Mutating a minibinder against an MSCRAMM family protein

The target is an MSCRAMM family protein from Latilactobacillus curvatus, possibly a single domain of it.

Target sequence: MAPGTLVIHNVDQRKQTPLVGATFRLETAAGKVVRQQIVIGAAGQVVVDNLKAGDYQLIQTTAATAYRVTPTPIAVKIQGNHEITPITVGNFQTAGSVIVNQVDGNTNKPLVGAKYQVQSPTGKVLVDNLKSDERGHVIIRQLPPATYRLVEVSAPIGYDTIKTPIIFIITENGVTKVIQ

Starting design, a 64-residue minibinder: MFKIRIEKEDGEYVLVVRYRDRSGRLLEVILRPGEPNDKEALEKTKAEMERLIEELEEEEEEEE

The two are predicted to dock like this:
């Protein structure tokens, strides 16, 4: 039986626009590696030819810059006989950023010296020692998608510490997570 | 009290939590979901944050 061809497209999950540079591995359904280091090219796709007919699984090993790897192997069936099997792998963008700004409400002067933590919903400290800068800013980058608590550990001089955590959510770029 | 809004900054939609405390300070927490963003998805996130904050405030009142 003549071999078949797999064409892998990699896209932003939400926009469906092409992504470049992700890598994949192709295994038989039983887990034997058939191809590795399959790299998505400049057009957001890659051709994998000379595949025997059969059942495979496609595993993403890396993602394009600023995107998360899709963790679940993707089943692929190759028909052979020179047929082309297209498959599209969508990825979500990685973490967003958080900026905390503080000013005196009457003068608009920036307030420096406040300290914050980012915690899990159960109170585990995930990021510590976040201090407001000379512009009254705290910048927190590279937070994975999750629900977080912003906790003020100490207030700027002359102000009371905020007792109530601020709950915030980093999503996977416009996908609302179903709570299970 | 906390107020949550969706605003457009530098061509991106952001979610802004604002808090004015009794000490007279204004605290803003600005969430930038990376590029690109989707206003509709941020509306869903805003609604969930409002629900969770409301639940936390109710729990604090019960503990007093």
């Amino acid at each position: 039986m003549a071999p078949g061809t797999l064409v892998i497209h990699n896209v932003d999950q939400r926009k469906q626009t092409p992504l470049v540079g992700a890598t994949f591995r192709l295994e038989t359904a039983a887990g034997k590696v058939v191809r590795q280091q399959i790299v998505i090219g400049a057009a957001g796709q890659v051709v994998v030819d000379n595949l025997k007919a059969g059942d495979y699984q496609l595993i993403q090993t890396t993602a394009a810059t600023a995107y998360r790897v899709t963790p679940t192997p993707i089943a692929v069936k190759i028909q052979g006989n020179h047929e082309i099997t297209p498959i599209t792998v969508g990825n979500f963008q990685t973490a967003g950023s958080v900026i905390v700004n503080q000013v005196d409400g009457n003068t608009n002067k920036p307030l420096v010296g406040a300290k914050y933590q980012v915690q899990s919903p159960t109170g585990k400290v995930l990021v510590d020692n976040l201090k407001s800068d000379e512009r009254g800013h705290v910048i927190i980058r590279q937070l994975p998608p999750a629900t977080y608590r912003l906790v003020e550990v100490s207030a700027p001089i002359g102000y009371d510490t905020i007792k109530t955590p601020i709950i915030f959510i980093i999503t996977e770029n416009g996908v609302t997570k179903v709570i299970q | 009290m906390f107020k949550i809004r969706i605003e457009k900054e530098d061509g991106e939609y952001v979610l802004v939590v604002r808090y004015r405390d009794r000490s007279g300070r204004l605290l803003e927490v600005i969430l930038r979901p990376g590029e690109p963003n989707d206003k509709e998805a941020l509306e869903k996130t805003k609604a969930e944050m409002e629900r969770l904050i409301e639940e936390l405030e109710e729990e604090e009142e019960e503990e007093e």

Every structure and binding outcome here is a computed prediction, with no experimental measurement behind it.

Variant R25Y/A41E has a predicted affinity similar to that of the starting design, which remains the running best. The binder's R25, on its third strand, forms a salt bridge with target E152 and hydrogen bonds with Q102 and the D160 backbone, while lying against L111, Y159 and I162. Tyrosine gives up those polar links but keeps the nonpolar neighbors, reaches P156, and hydrogen-bonds to Y116 and E152, plausibly an even trade. On the binder's helix, A41 touches target G174, which glutamate only grazes.

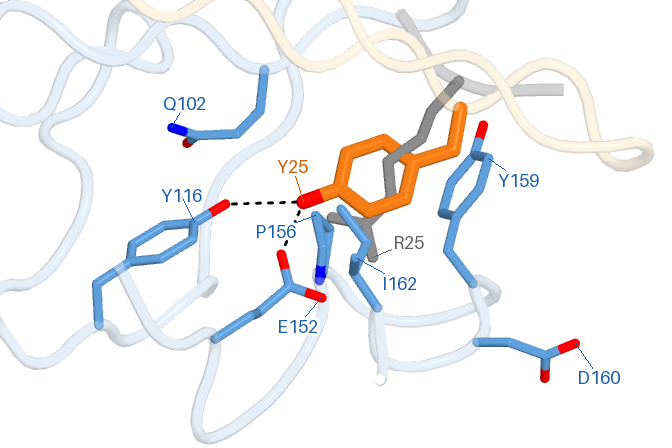
R25Y near target Q102, Y116, E152 and Y159, with the old side chain gray, the new one orange and target residues blue. The close-ups each come from a single predicted structure, whose polar contacts are dashed; the discussion ignores those that don't recur across predictions.

The E48S variant's engagement with the target likely remains steady, and the mutation is not kept. E48, on the binder's helix, rests against target I169, whereas the shorter serine only brushes I169 and K177. This contact seems to contribute little.

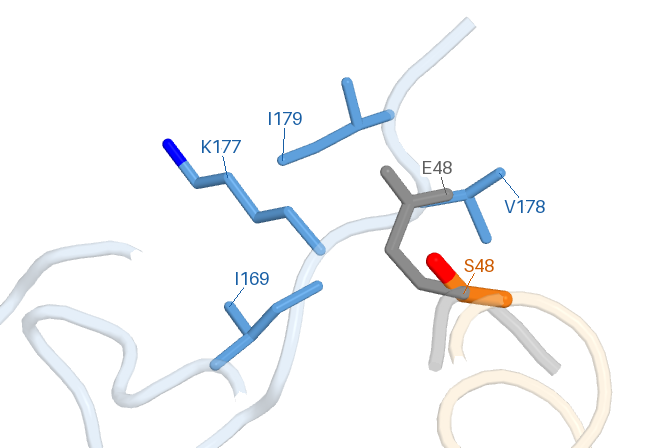
E48S beside target I169 and K177.

With R25N, predicted binding goes down, so the running best stands. The binder can no longer be placed reliably on the target, leaving no new contacts to read. Arginine and tyrosine can both lie along target L111, Y159 and I162 and still offer a polar tip to E152. Asparagine is probably too short to do both jobs.

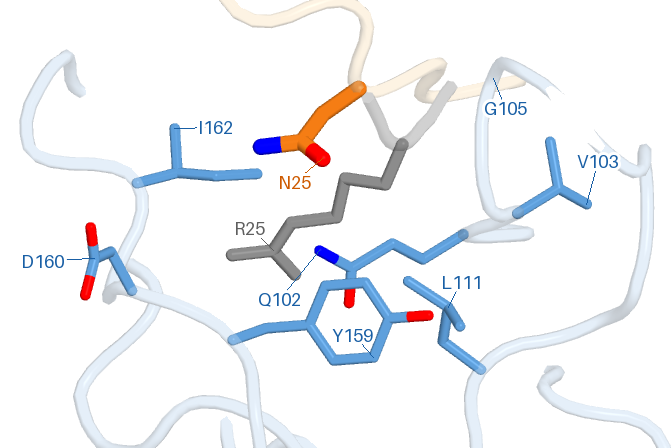
R25N with target Q102, L111, Y159, D160 and I162.

Once L56K is made, the binder is expected to grip the target about as tightly as the running best does, and the lysine is not adopted. L56, late in the binder's helix, contacts target T164, P165 and I167, while lysine meets only T164. Leucine looks well suited to that largely nonpolar patch, yet its contacts appear dispensable.

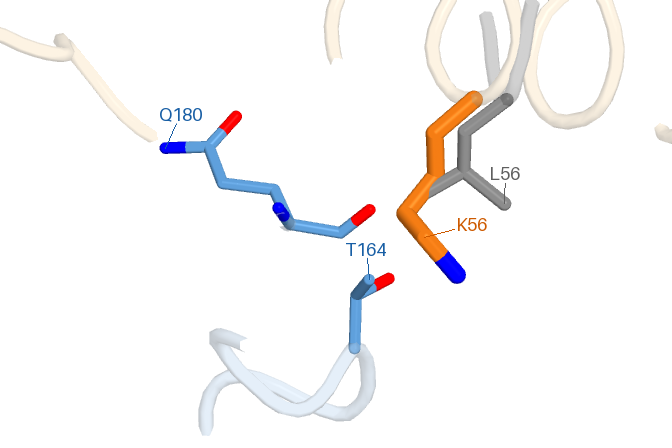
L56K near target T164 and Q180, with the old binder laid onto the new pose.

Variant L56A has higher predicted affinity and becomes the running best. Of leucine's partners on the target, alanine keeps only P165. Elsewhere, binder R25 settles against target Q102, E35 meets N173, and E60 exchanges its hydrogen bond to T164 for contact with K163. A small side chain may let the binder seat itself better than either leucine or lysine allows, although the contacts alone do not establish this.

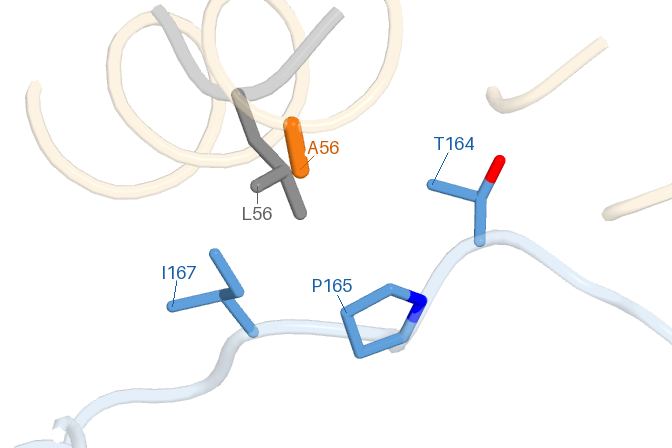
L56A facing target T164, P165 and I167.

The L27A/N37K variant's engagement with the target likely fades, and both mutations are dropped. No trustworthy bound structure emerges. In the running best, binder L27 sits on the third strand against target V100 and Q102, while N37, in a loop, has no consistent partner. Trimming the leucine is the more obvious suspect because it removes nonpolar surface from the interface, but this candidate cannot separate the two effects.

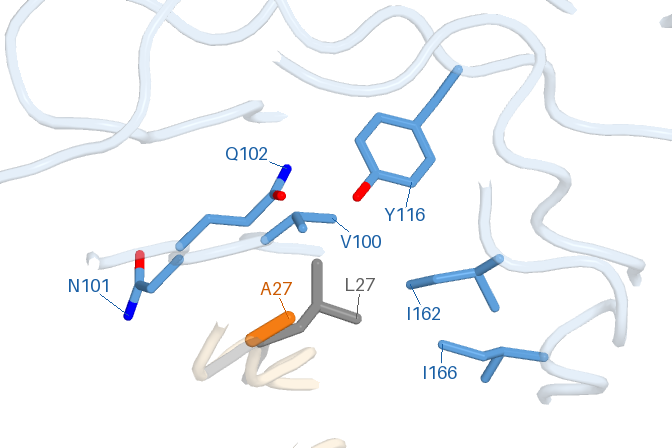
L27A near target V100, Q102 and Y116.

With E60Q, predicted binding stays put, and so does the running best. Near the end of the binder's helix, glutamate and glutamine both lie against target K163. An acid beside a lysine might suggest a salt bridge, but none is modelled, which fits the charge being expendable.

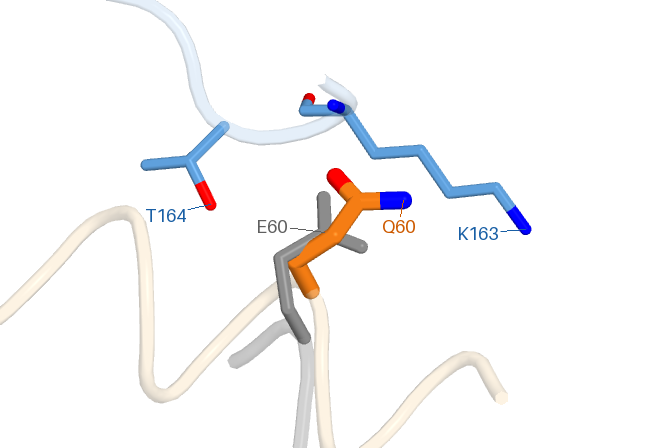
E60Q beside target K163 and T164.

Once E12R is made, the binder is predicted to hold the target about as firmly as the running best does, so E12 stays. This residue on the binder's second strand has no lasting target contact. Arginine reaches target R14, but brings positive charges together in doing so. Binder R32, E35 and P36 also pick up target I99, R14 and F92, respectively, while E35 leaves N173. Repulsion may offset whatever the added contact provides.

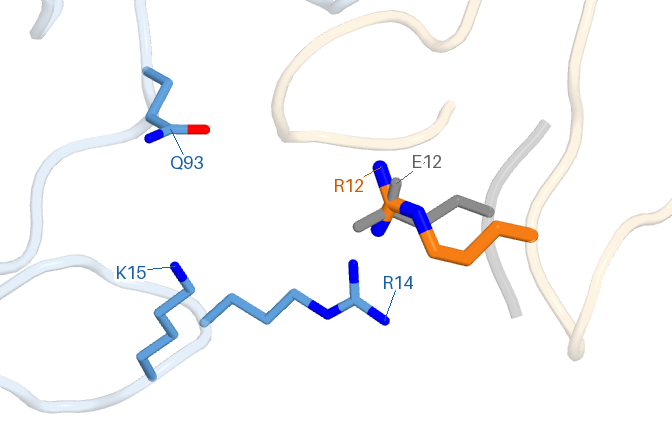
E12R near target R14, K15 and Q93.

Variant F2M/I53M has a predicted affinity similar to the running best and is set aside. Near the binder's N-terminus, F2 touches target T164 and I166, and methionine keeps only I166. On the helix, I53 touches target I167, and methionine adds I166. Binder V17 also reaches I166, and S23 gains a hydrogen bond to the target's D160 backbone. Both swaps preserve nonpolar character, which may be why these isoleucines accept them.

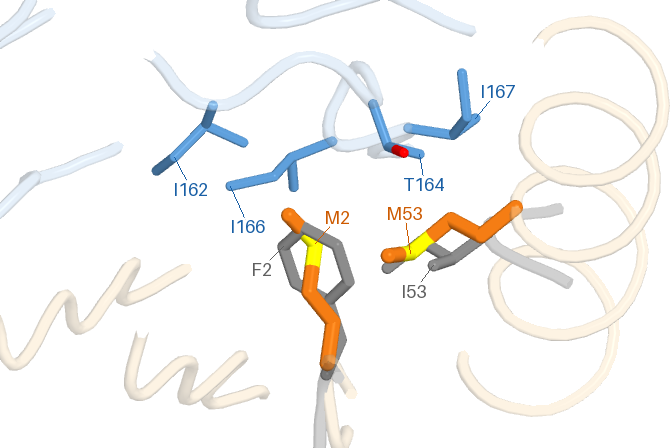
F2M/I53M around target T164, I166 and I167.

The L31V/E35D variant's engagement with the target likely intensifies, making it the new running best. On the binder's third strand, valine retains leucine's contacts with target V98 and F168. In the following loop, aspartate stays against target N173, though the backbone hydrogen bond made by E35 disappears. Binder T45 gains contact with target T171. Valine's preference for strands could help, as could a closer fit from shorter side chains, but the contacts offer no clear explanation and neither mutation is tested alone.

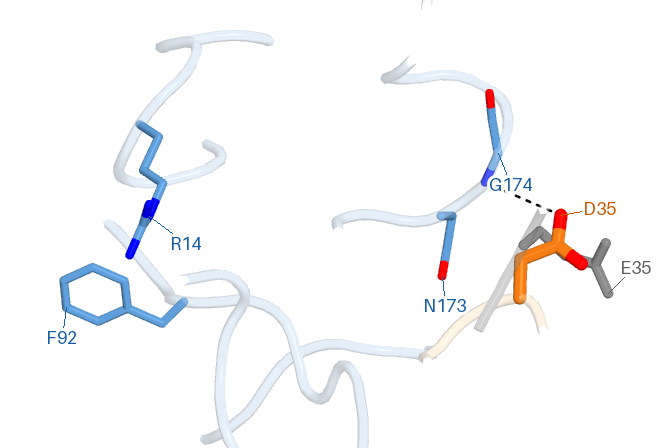
E35D near target R14, F92, N173 and G174.

With V31A/I53F, predicted binding goes down sharply, and the pair is discarded. Binder V31 sits against target V98 and F168, whereas alanine only skims S97, V98 and I170. Phenylalanine at binder position 53 keeps target I167 and adds I166, as methionine does, but binder A56 loses target P165. Alanine may leave a nonpolar gap that leucine and valine fill, the rigid ring may displace the helix, or both may contribute.

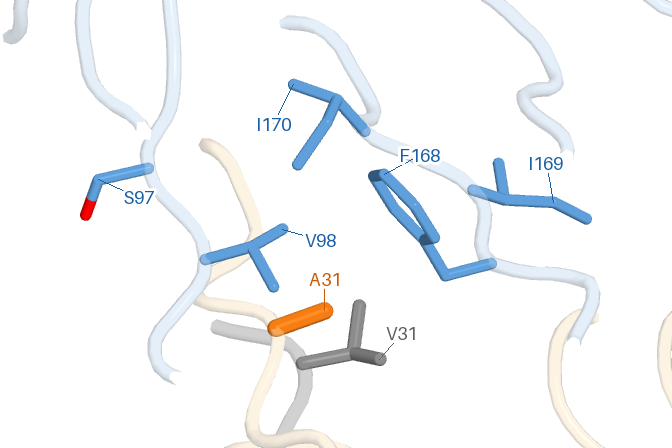
V31A facing target S97, V98, F168 and I170.

Once L52K is made, the modelled grip on the target is about as tight as that of the running best, which is retained. L52, on the binder's helix, leans on target I167. Lysine keeps that contact and adds T147, probably because its hydrocarbon stem can stand in for leucine.

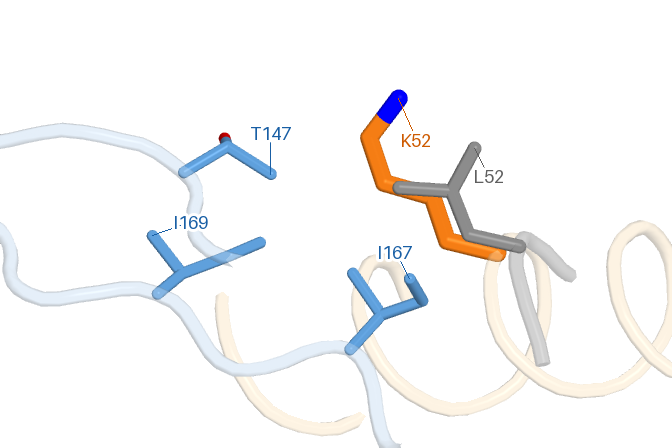
L52K beside target T147, I167 and I169.

Variant G34P/A41L has higher predicted affinity and takes over as the running best. In the loop after the binder's third strand, G34 makes only glancing contact with target A95, G96 and T171. Proline nestles against Q93, T94, A95, G96 and I170, and may also stiffen the loop. Binder A41 by now has no regular partner, while leucine reaches target T171. Both mutations add nonpolar contact, so the credit cannot be assigned to either one.

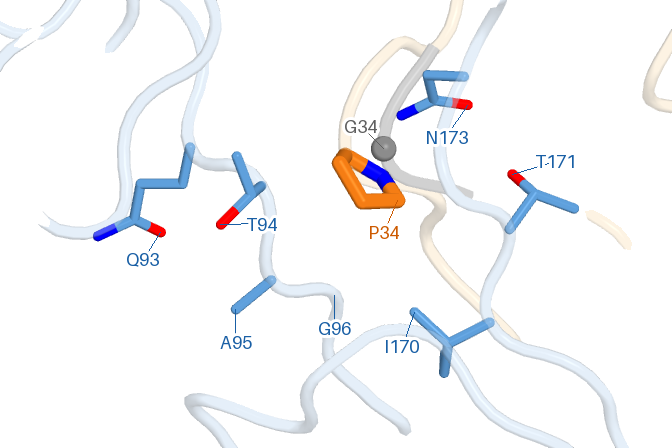
G34P near target Q93, T94, A95, G96 and I170.

The P33Q variant's engagement with the target likely intensifies, and it becomes the running best. Binder P33, in the same loop, only grazes target R14, G96 and T171. Glutamine hydrogen-bonds to the backbone of target I169 and T171, and to the T171 side chain. Proline has no hydrogen bond donor, whereas glutamine's amide can both donate and accept. With only one residue changed, these new bonds are a reasonable explanation for the gain.

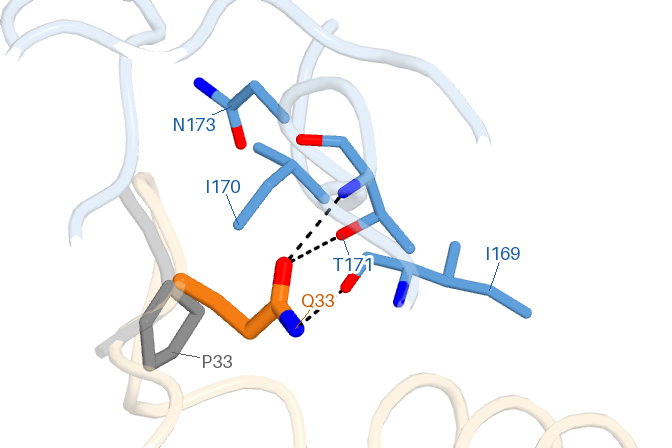
P33Q beside target I169, I170 and T171.

With L27Q/E28S, predicted binding goes down steeply, and neither mutation is kept. In the running best, binder L27 touches target Q102, and E28 pairs backbone to backbone with N101 while making a further hydrogen bond to it. The candidate adopts a different pose. Q27 hydrogen-bonds to target Q102 and the D160 backbone and meets L111 and Y159, the site R25 normally occupies, while S28 pairs with V103. The strand appears to have slipped out of register, and its new hydrogen bonds evidently do not compensate. Either mutation could be responsible.

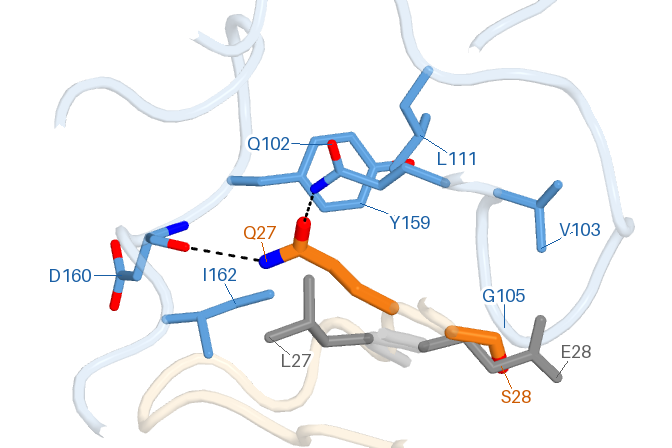
L27Q/E28S near target Q102, V103, Y159 and D160, with the old binder laid onto the new pose.

Once M49S is made, the binder is expected to grip the target more loosely than the running best does, so methionine stays. M49 reaches from the binder's helix to target F168 and I169. Serine replaces those contacts with a hydrogen bond to the I167 backbone. Binder T45 also loses target T171, although L27 and I53 pick up V100 and I166, respectively. A small polar group seems a poor substitute for methionine's coverage of this hydrophobic strand.

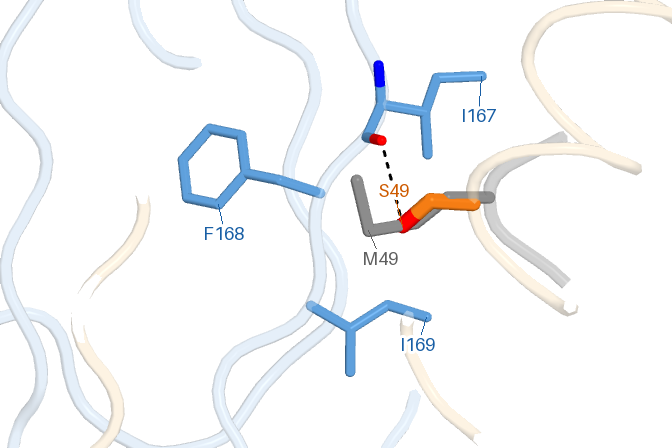
M49S facing target I167, F168 and I169.

The best design overall carries L31V/P33Q/G34P/E35D/A41L/L56A. Its predicted binding is far better than that of the starting design, and its interface is modelled with confidence.

Final sequence: MFKIRIEKEDGEYVLVVRYRDRSGRLLEVIVRQPDPNDKELLEKTKAEMERLIEEAEEEEEEEE

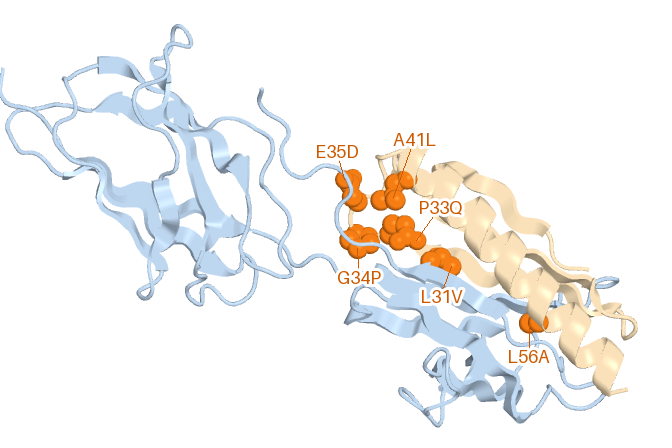
The final complex, with the target pale blue, the binder pale orange and side chains that differ from the start shown as orange spheres.

The predictions favor a binder that lays a strand alongside target S97 to G105, with backbone hydrogen bonds from binder residues 24, 26, 28, 30 and 32. Position 25 suits a large side chain with a polar tip, arginine or tyrosine, that covers target L111, Y159 and I162 and reaches E152. Nonpolar residues fit the rest of that face: L27 beside target Q102, V29 against V100, L150 and I166, and valine or leucine at 31 against V98 and F168. In the next loop, the predictions favor glutamine at 33 to bond with target I169 and T171, and proline at 34, tested only together with leucine at 41.

The binder's helix covers target K163 to T171. Here the predictions favor a sizable nonpolar residue such as methionine at 49 and a small one, alanine, at 56, while positions 48, 52 and 60 tolerate the substitutions tried. They argue against a short polar residue at 25 or 49. They also advise caution about replacing L27 or E28, shrinking 31 to alanine, or putting phenylalanine at 53, although each of those changes is seen only alongside a second mutation.